# A minibinder at the surface of a DUF255 domain

Our starting design is a helical minibinder of 63 residues, and it lies against a DUF255 domain-containing protein from Flammeovirgaceae.

The target sequence: MYSKVCFYIIFLITIACPGFGQSAEILWLDFPQLEDSMRRNPKKVIIKIETDWCKYCKLMDKTTFNDPKIVQILNENYYLIKLDAESKSDIKFLGRNYKFKASGKDVGIHELAEILGRTGGNLEYPTISFLNEKFQPIFNKDGYLNKKDFLKLIITVKDNF

The starting binder: DDDATVERFARQFVARLQRKGLLQLRTLRQNFVRFVLETDGPPASLYSRIFQAGRRMVERILQ

In silico complex, binder last:
């Protein structure tokens, strides 16, 4: 009878897939999804501030953010957002609307990227901005981080903030 | 053993803060992140214990 064979195959497949919690890629959210998720289950937040032309941002995606151990820790312990610092789209976050701030033709910075990423000088890319469970800033790290250093960073923030 | 390791790295953390003039509770966690990134050797499994031991040392110094 096919139903009993189908049951055993499904059972064996579920047992043979021990990596269900080991996603191969990051679950990136948008800001509305972040707010909804935080209401249900408080977690710290990582905001990767980047641009389309940032080669180190893309390198970090291919290397650091593609590492299975890093992906697992990130998806389990953080909510994650990519924020294009040159996005023209309005972003609603925490009851406020943030806009692109033009400074010339085709030149400008998104208001939210400047607020989250600037640390007293020019905004560098990539910048990894950490927020706590109440959306308060914790820590910013600018520049490329390899797997070893990024792993240290996310474990430290997870365990000590 | 782990207790000795925790004590050693907590002392290194606090000594770094003293050298940099950064003995403040307000920025302690941020400075611990910088310490961890710039120091090879502390096992990740001990970061929380190292931080708490360092925090207690800073609290004693500031009281």
């Amino acid at each position: 009878m096919y139903s009993k064979v189908c049951f055993y195959i499904i059972f064996l497949i579920t047992i043979a897939c021990p990596g269900f919690g080991q996603s191969a890629e990051i679950l990136w959210l948008d800001f509305p999804q972040l707010e909804d998720s935080m209401r249900r289950n408080p977690k710290k937040v990582i905001i990767k501030i980047e641009t389309d032309w940032c080669k180190y941002c893309k390198l970090m995606d291919k290397t650091t953010f593609n590492d299975p151990k890093i992906v697992q820790i990130l998806n389990e312990n953080y909510y994650l957002i990519k924020l294009d610092a040159e996005s023209k789209s309005d972003i609603k976050f925490l009851g406020r609307n943030y806009k692109f701030k033009a400074s010339g033709k085709d030149v400008g910075i998104h208001e939210l990227a400047e607020i989250l990423g600037r640390t007293g000088g020019n905004l560098e890319y990539p910048t990894i901005s950490f927020l706590n469970e109440k959306f308060q800033p914790i820590f910013n790290k600018d520049g490329y981080l390899n797997k070893k250093d990024f792993l240290k960073l996310i474990i430290t923030v997870k365990d000590n903030f | 053993d782990d207790d000795a390791t925790v004590e050693r790295f907590a002392r290194q953390f606090v000594a770094r803060l003293q050298r940099k003039g950064l003995l403040q509770l307000r920025t302690l966690r941020q400075n611990f992140v910088r310490f961890v990134l710039e120091t090879d050797g502390p096992p990740a499994s001990l970061y929380s214990r190292i931080f708490q031991a360092g925090r207690r040392m800073v609290e004693r110094i500031l009281q």

The binder's second helix runs across a target strand carrying Ile138, Phe139 and Lys141, and along a target helix that includes Lys148 through Asn160, followed by the terminal Phe161. The binder's next loop reaches Lys148 and Lys152, and its third helix rests on Ile155 and Thr156.

Every structure and outcome we discuss comes from computation, not from experiment. In each round, a substitution is made in the best design so far, which we call the baseline.

## The third helix

We begin with F51M. Versus the baseline, this variant is predicted to be much the stronger binder. Phe51 only grazes the target's Asn160, whereas methionine settles against it, perhaps because a flexible chain fits where a rigid ring cannot. The binder also gains packing elsewhere, Gln30 on Phe161 and Tyr47 on Lys152. Met51 is carried forward.

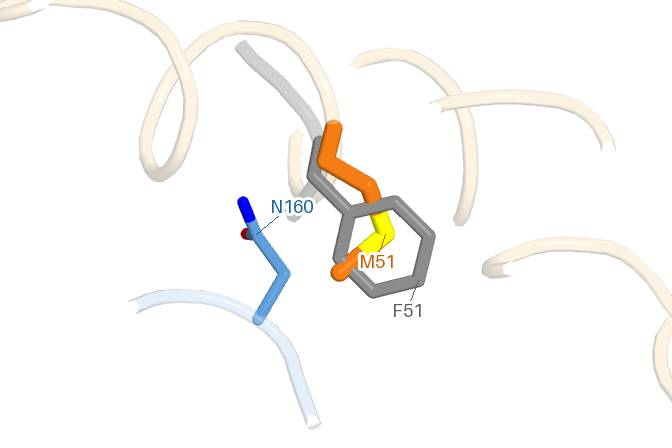
F51M beside the target's Asn160, with the old side chain in gray, the new one in orange and target residues in blue. The close-ups each come from a single predicted structure, whose polar contacts are dashed; only those that persist from model to model count as bonds in the text.

## Along the second helix

For V36T, the predicted outcome is a large loss of affinity. Val36 lies against the target's Lys152, whose long stem offers a greasy surface. Threonine keeps the shape but trades a methyl for a hydroxyl, and no reliable bound arrangement emerges. The spot seems to favor a nonpolar group.

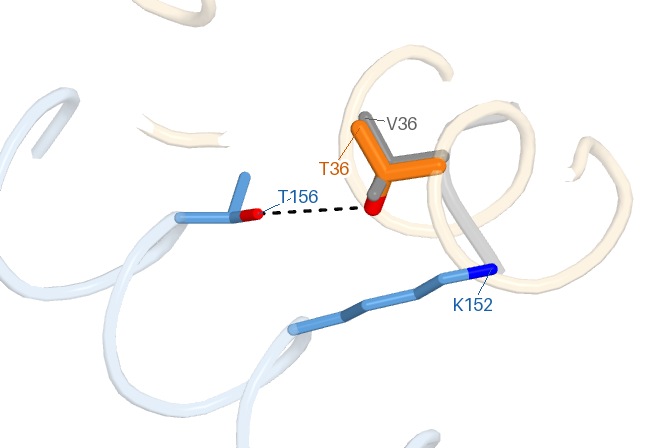
V36T with the target's Lys152 and Thr156.

R29K is expected to leave the binder about as able to bind as before. In the baseline, Arg29 leans on the target's Phe161. Lysine does too, and adds packing and a backbone hydrogen bond at Asn160, while the binder's Tyr47 loses touch with Lys152. Either long, positive side chain appears to serve, and we keep arginine.

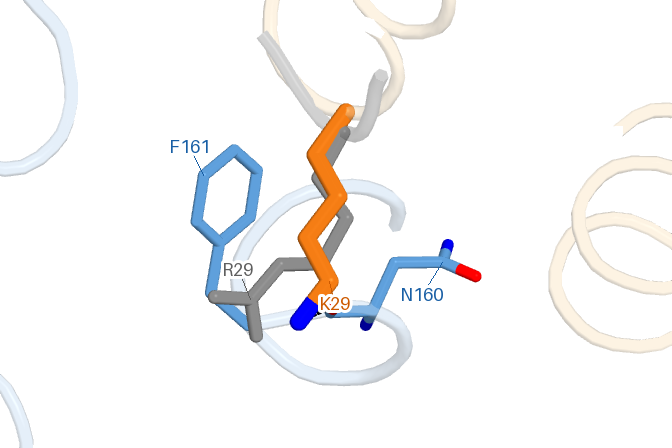
R29K with the target's Asn160 and Phe161.

In our calculations, V36E is predicted to weaken binding sharply. You might imagine glutamate pairing with the target's Lys152, but valine's packing there gives way to an uncertain placement of the whole binder. As with threonine, polarity in a nonpolar contact is a plausible cause.

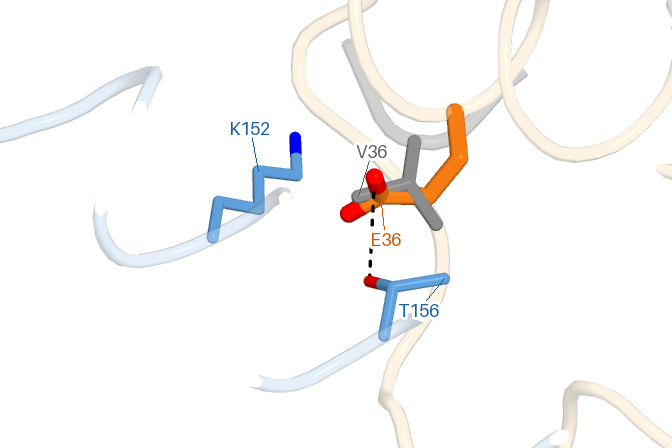
V36E with the target's Lys152 and Thr156.

Q30G will presumably bind far more weakly than the baseline, by our modelling. Gln30 hydrogen-bonds to the backbone of the target's Ile138 and packs against Phe139 and Phe161. Glycine has no side chain for either job and tends to loosen helices. The complex is no longer predicted with confidence.

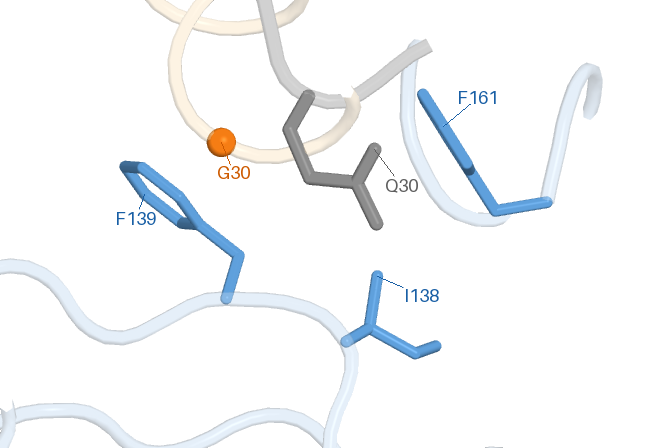
Q30G with the target's Ile138, Phe139 and Phe161.

Against the baseline, L37F is predicted to be much the weaker binder. Leu37 nestles among the target's Lys141, Asp149 and Leu153, where strand meets helix. Phenylalanine is also hydrophobic, yet it yields no dependable complex, which suggests the ring is too large or too rigid for that space.

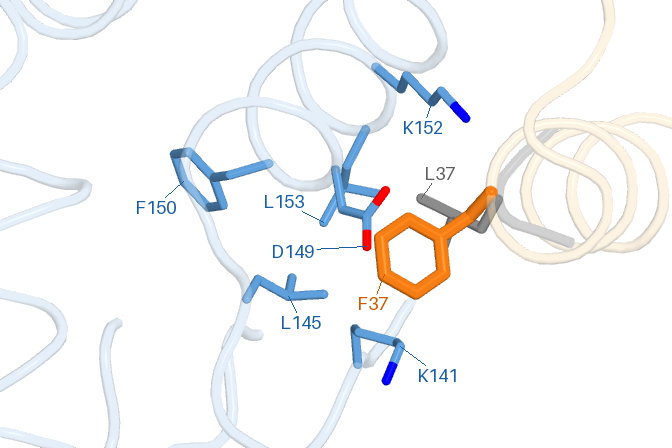
L37F, laid onto the earlier design's pose, with target residues including Lys141, Asp149 and Leu153.

With L37Q, the computed result is a steep drop in affinity. Glutamine is closer to leucine in size, but brings a polar amide toward the target's Leu153, and the binding mode again becomes uncertain. Together, these variants suggest that both shape and hydrophobicity matter here.

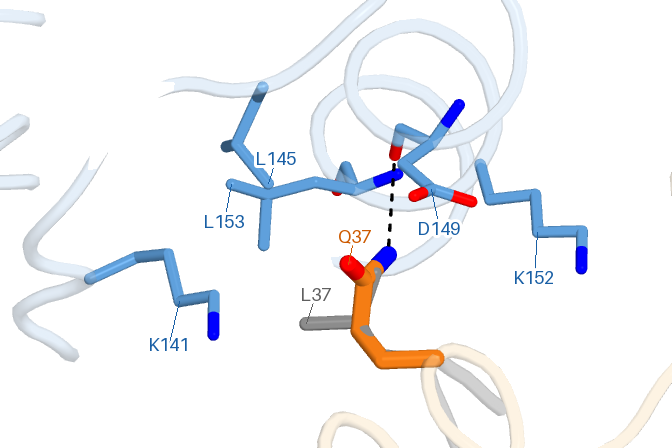
L37Q with target residues including Lys141, Asp149 and Leu153.

R29M is expected to leave the binder far less able to hold the target. Methionine could in principle lie on Phe161 as arginine does, but no convincing complex forms. Since lysine is tolerated, the missing positive charge may be the reason.

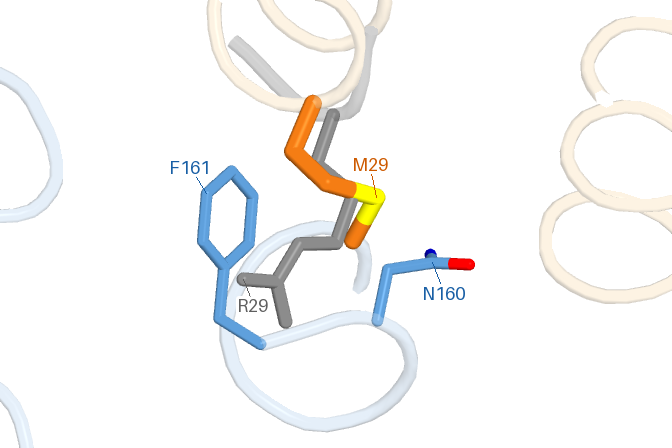
R29M with the target's Asn160 and Phe161.

Our calculations have R29Y weakening binding greatly. An aromatic ring might seem a natural partner for the target's Phe161, yet the binder finds no well-defined position. That again fits a preference for a flexible, positive side chain.

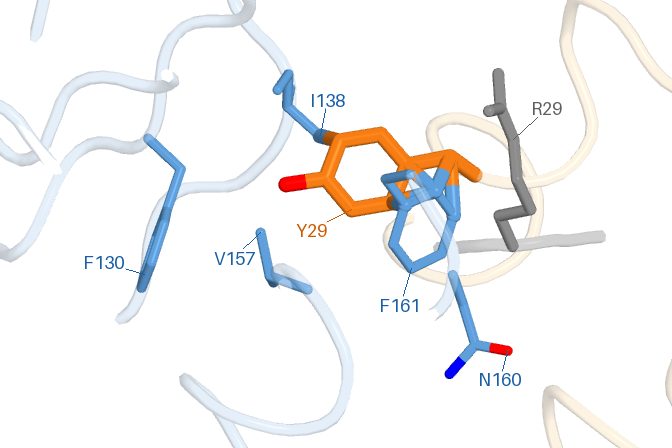
R29Y with target residues including Ile138, Asn160 and Phe161.

Q30I should, on prediction, bind much less well than the baseline. Isoleucine still packs on the target's Phe139 and Phe161, but cannot make glutamine's hydrogen bond to Ile138. The binder's Val36 gains a backbone hydrogen bond to Lys152 but stops packing on it, while Arg34 loses Phe139 and Leu37 loses Leu153. The amide may help seat the whole helix.

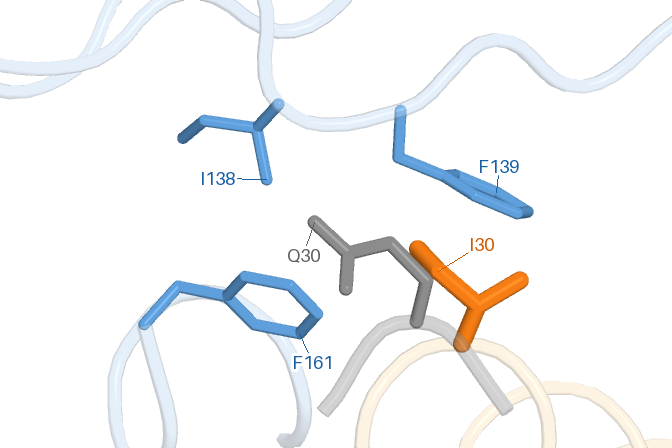
Q30I with the target's Ile138, Phe139 and Phe161.

Compared with the baseline, V33M is modelled as a far weaker binder. Val33 sits centrally, against the target's Phe139, Thr156 and Phe161. With methionine there is no trustworthy docked structure, probably because the longer chain overfills a snug site.

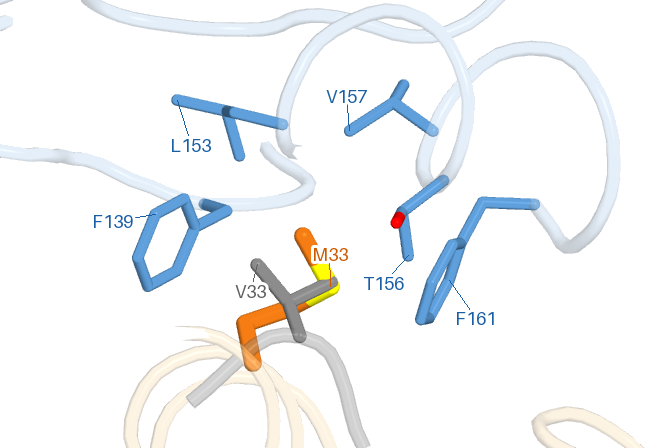
V33M with target residues including Phe139, Thr156 and Phe161.

## The first helix

For R16W, the predicted outcome is a gain of affinity. Neither arginine nor tryptophan makes lasting contact with the target from here. Over on the second helix, Val36 gains a backbone hydrogen bond to the target's Lys152, but Q30I gains that too, so the contacts do not really explain the result. The effect may act through the binder's own fold. Trp16 joins Met51 in the baseline.

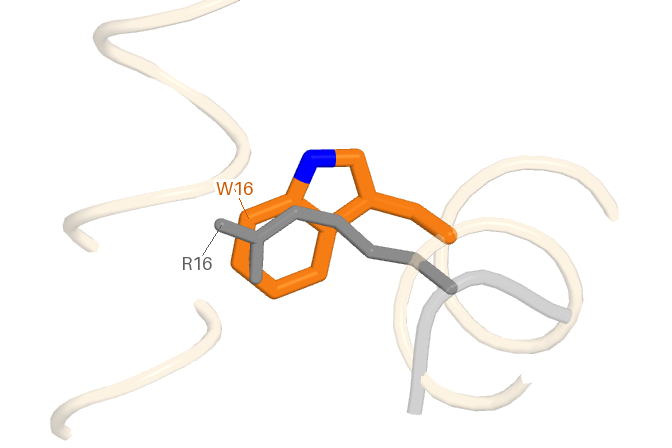
R16W, with no target residue near enough to be drawn.

## The loop and its flanking helices

D40Q is expected to leave the binder much less able to bind. Asp40, in the loop after the second helix, forms salt bridges with the target's Lys148 and Lys152. Glutamine is polar but neutral, and the model no longer places the binder reliably. The lost charge is the likely culprit.

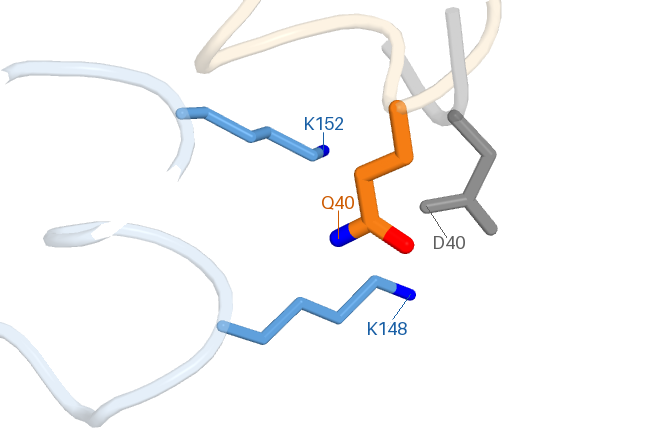
D40Q, laid onto the earlier design's pose, with the target's Lys148 and Lys152.

In our calculations, T39Y is predicted to weaken binding. In the baseline, the backbone of Thr39 hydrogen-bonds to the target's Lys152. With tyrosine, that bond goes and only a glancing contact remains. Because the bond belongs to the main chain, the bulky ring may be shifting the loop.

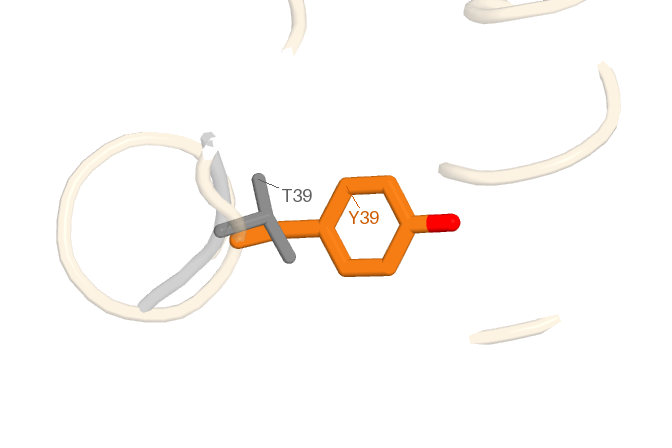
T39Y, with no target residue close enough to appear.

P42I will presumably bind more strongly than the baseline, according to the model. Neither proline nor isoleucine at this loop position holds steady contact with the target, so the contacts offer no explanation. Removing proline's backbone constraint might let the loop settle differently. We carry Ile42 forward.

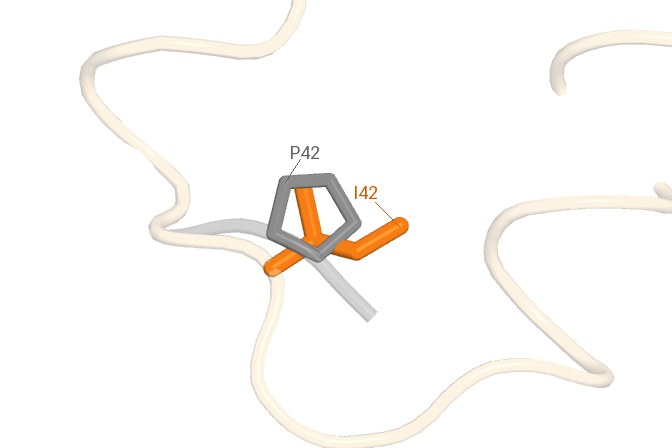
P42I, with no target residue within drawing range.

Versus this baseline, Q30F is predicted to be much the weaker binder. The ring packs on the target's Ile138 and Phe161, but gives up glutamine's contact with Phe139 and its hydrogen bond to the Ile138 backbone. Glycine, isoleucine and phenylalanine all lack the amide, which points to that bond as important.

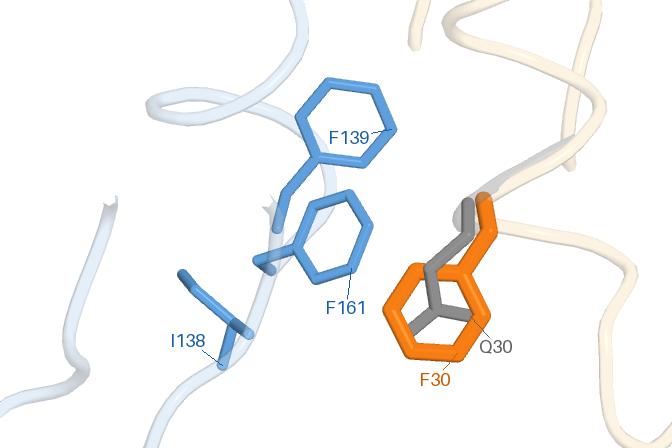
Q30F with the target's Ile138, Phe139 and Phe161.

For D40S, we compute a large loss of affinity. Serine is small and suits loops, but cannot replace aspartate's salt bridges to the target's Lys148 and Lys152, and the bound geometry becomes doubtful. With neutral residues both longer and shorter faring badly, charge looks like the common factor.

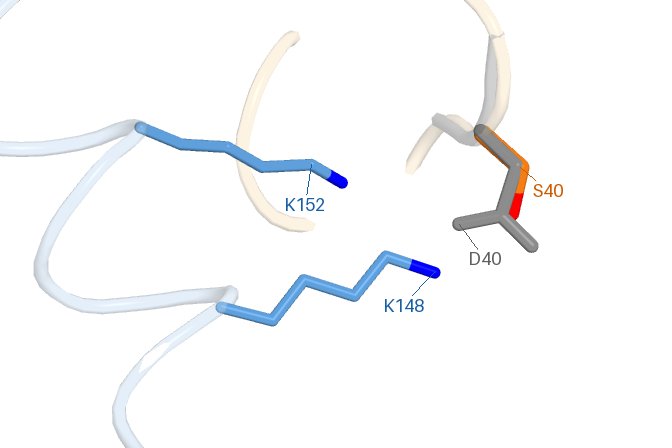
D40S, laid onto the earlier design's pose, with the target's Lys148 and Lys152.

A44N is expected to leave the binder less able to bind. Ala44, on the third helix, rests on the target's Ile155, and asparagine keeps that contact. Its larger, polar side chain may suit isoleucine less well, and it is less comfortable in a helix.

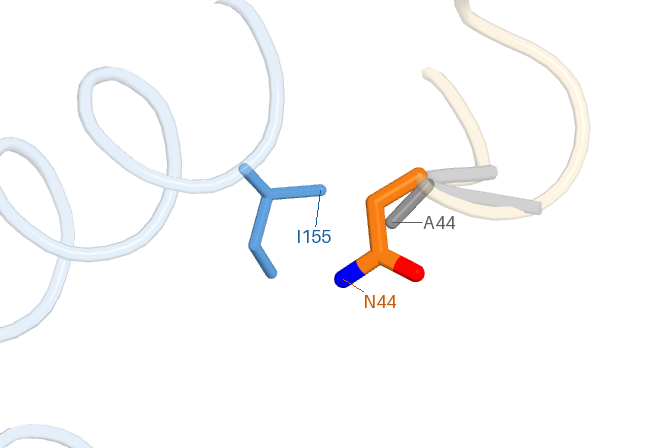
A44N with the target's Ile155.

## The interface as a whole

The best design is F51M+R16W+P42I, predicted to bind far better than the start, with a confidently modelled interface. Of these substitutions, only Met51 touches the target steadily.

Its sequence: DDDATVERFARQFVAWLQRKGLLQLRTLRQNFVRFVLETDGIPASLYSRIMQAGRRMVERILQ

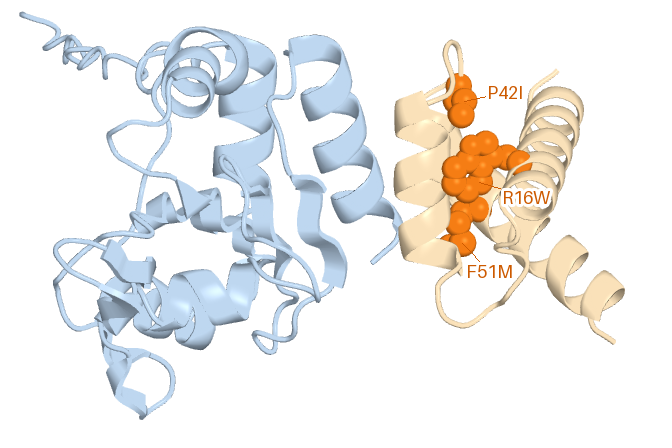
The whole final complex, with the target in pale blue, the binder in pale orange and the side chains that differ from the start as orange spheres.

So what does this target want? The predictions favor compact, nonpolar side chains along the binder's second helix: Val33 against the target's Phe139, Thr156 and Phe161, Val36 against Lys152, and Leu37 against Leu153. They favor specific polar partners around that core: Gln30 for the Ile138 backbone, a negative Asp40 for Lys148 and Lys152, and arginine or lysine at position 29 beside Phe161.

On the third helix, they prefer a small Ala44 against the target's Ile155 and a flexible Met51 against Asn160. The binder's Phe32, Arg34 and Tyr47 also pack on the target, though their alternatives are untested, and Trp16 and Ile42 appear to help indirectly.

The predictions advise against extra bulk at binder positions 33, 37 and 39, polar groups at 36, 37 and 44, losing the amide at 30, and removing the charge at 29 or 40.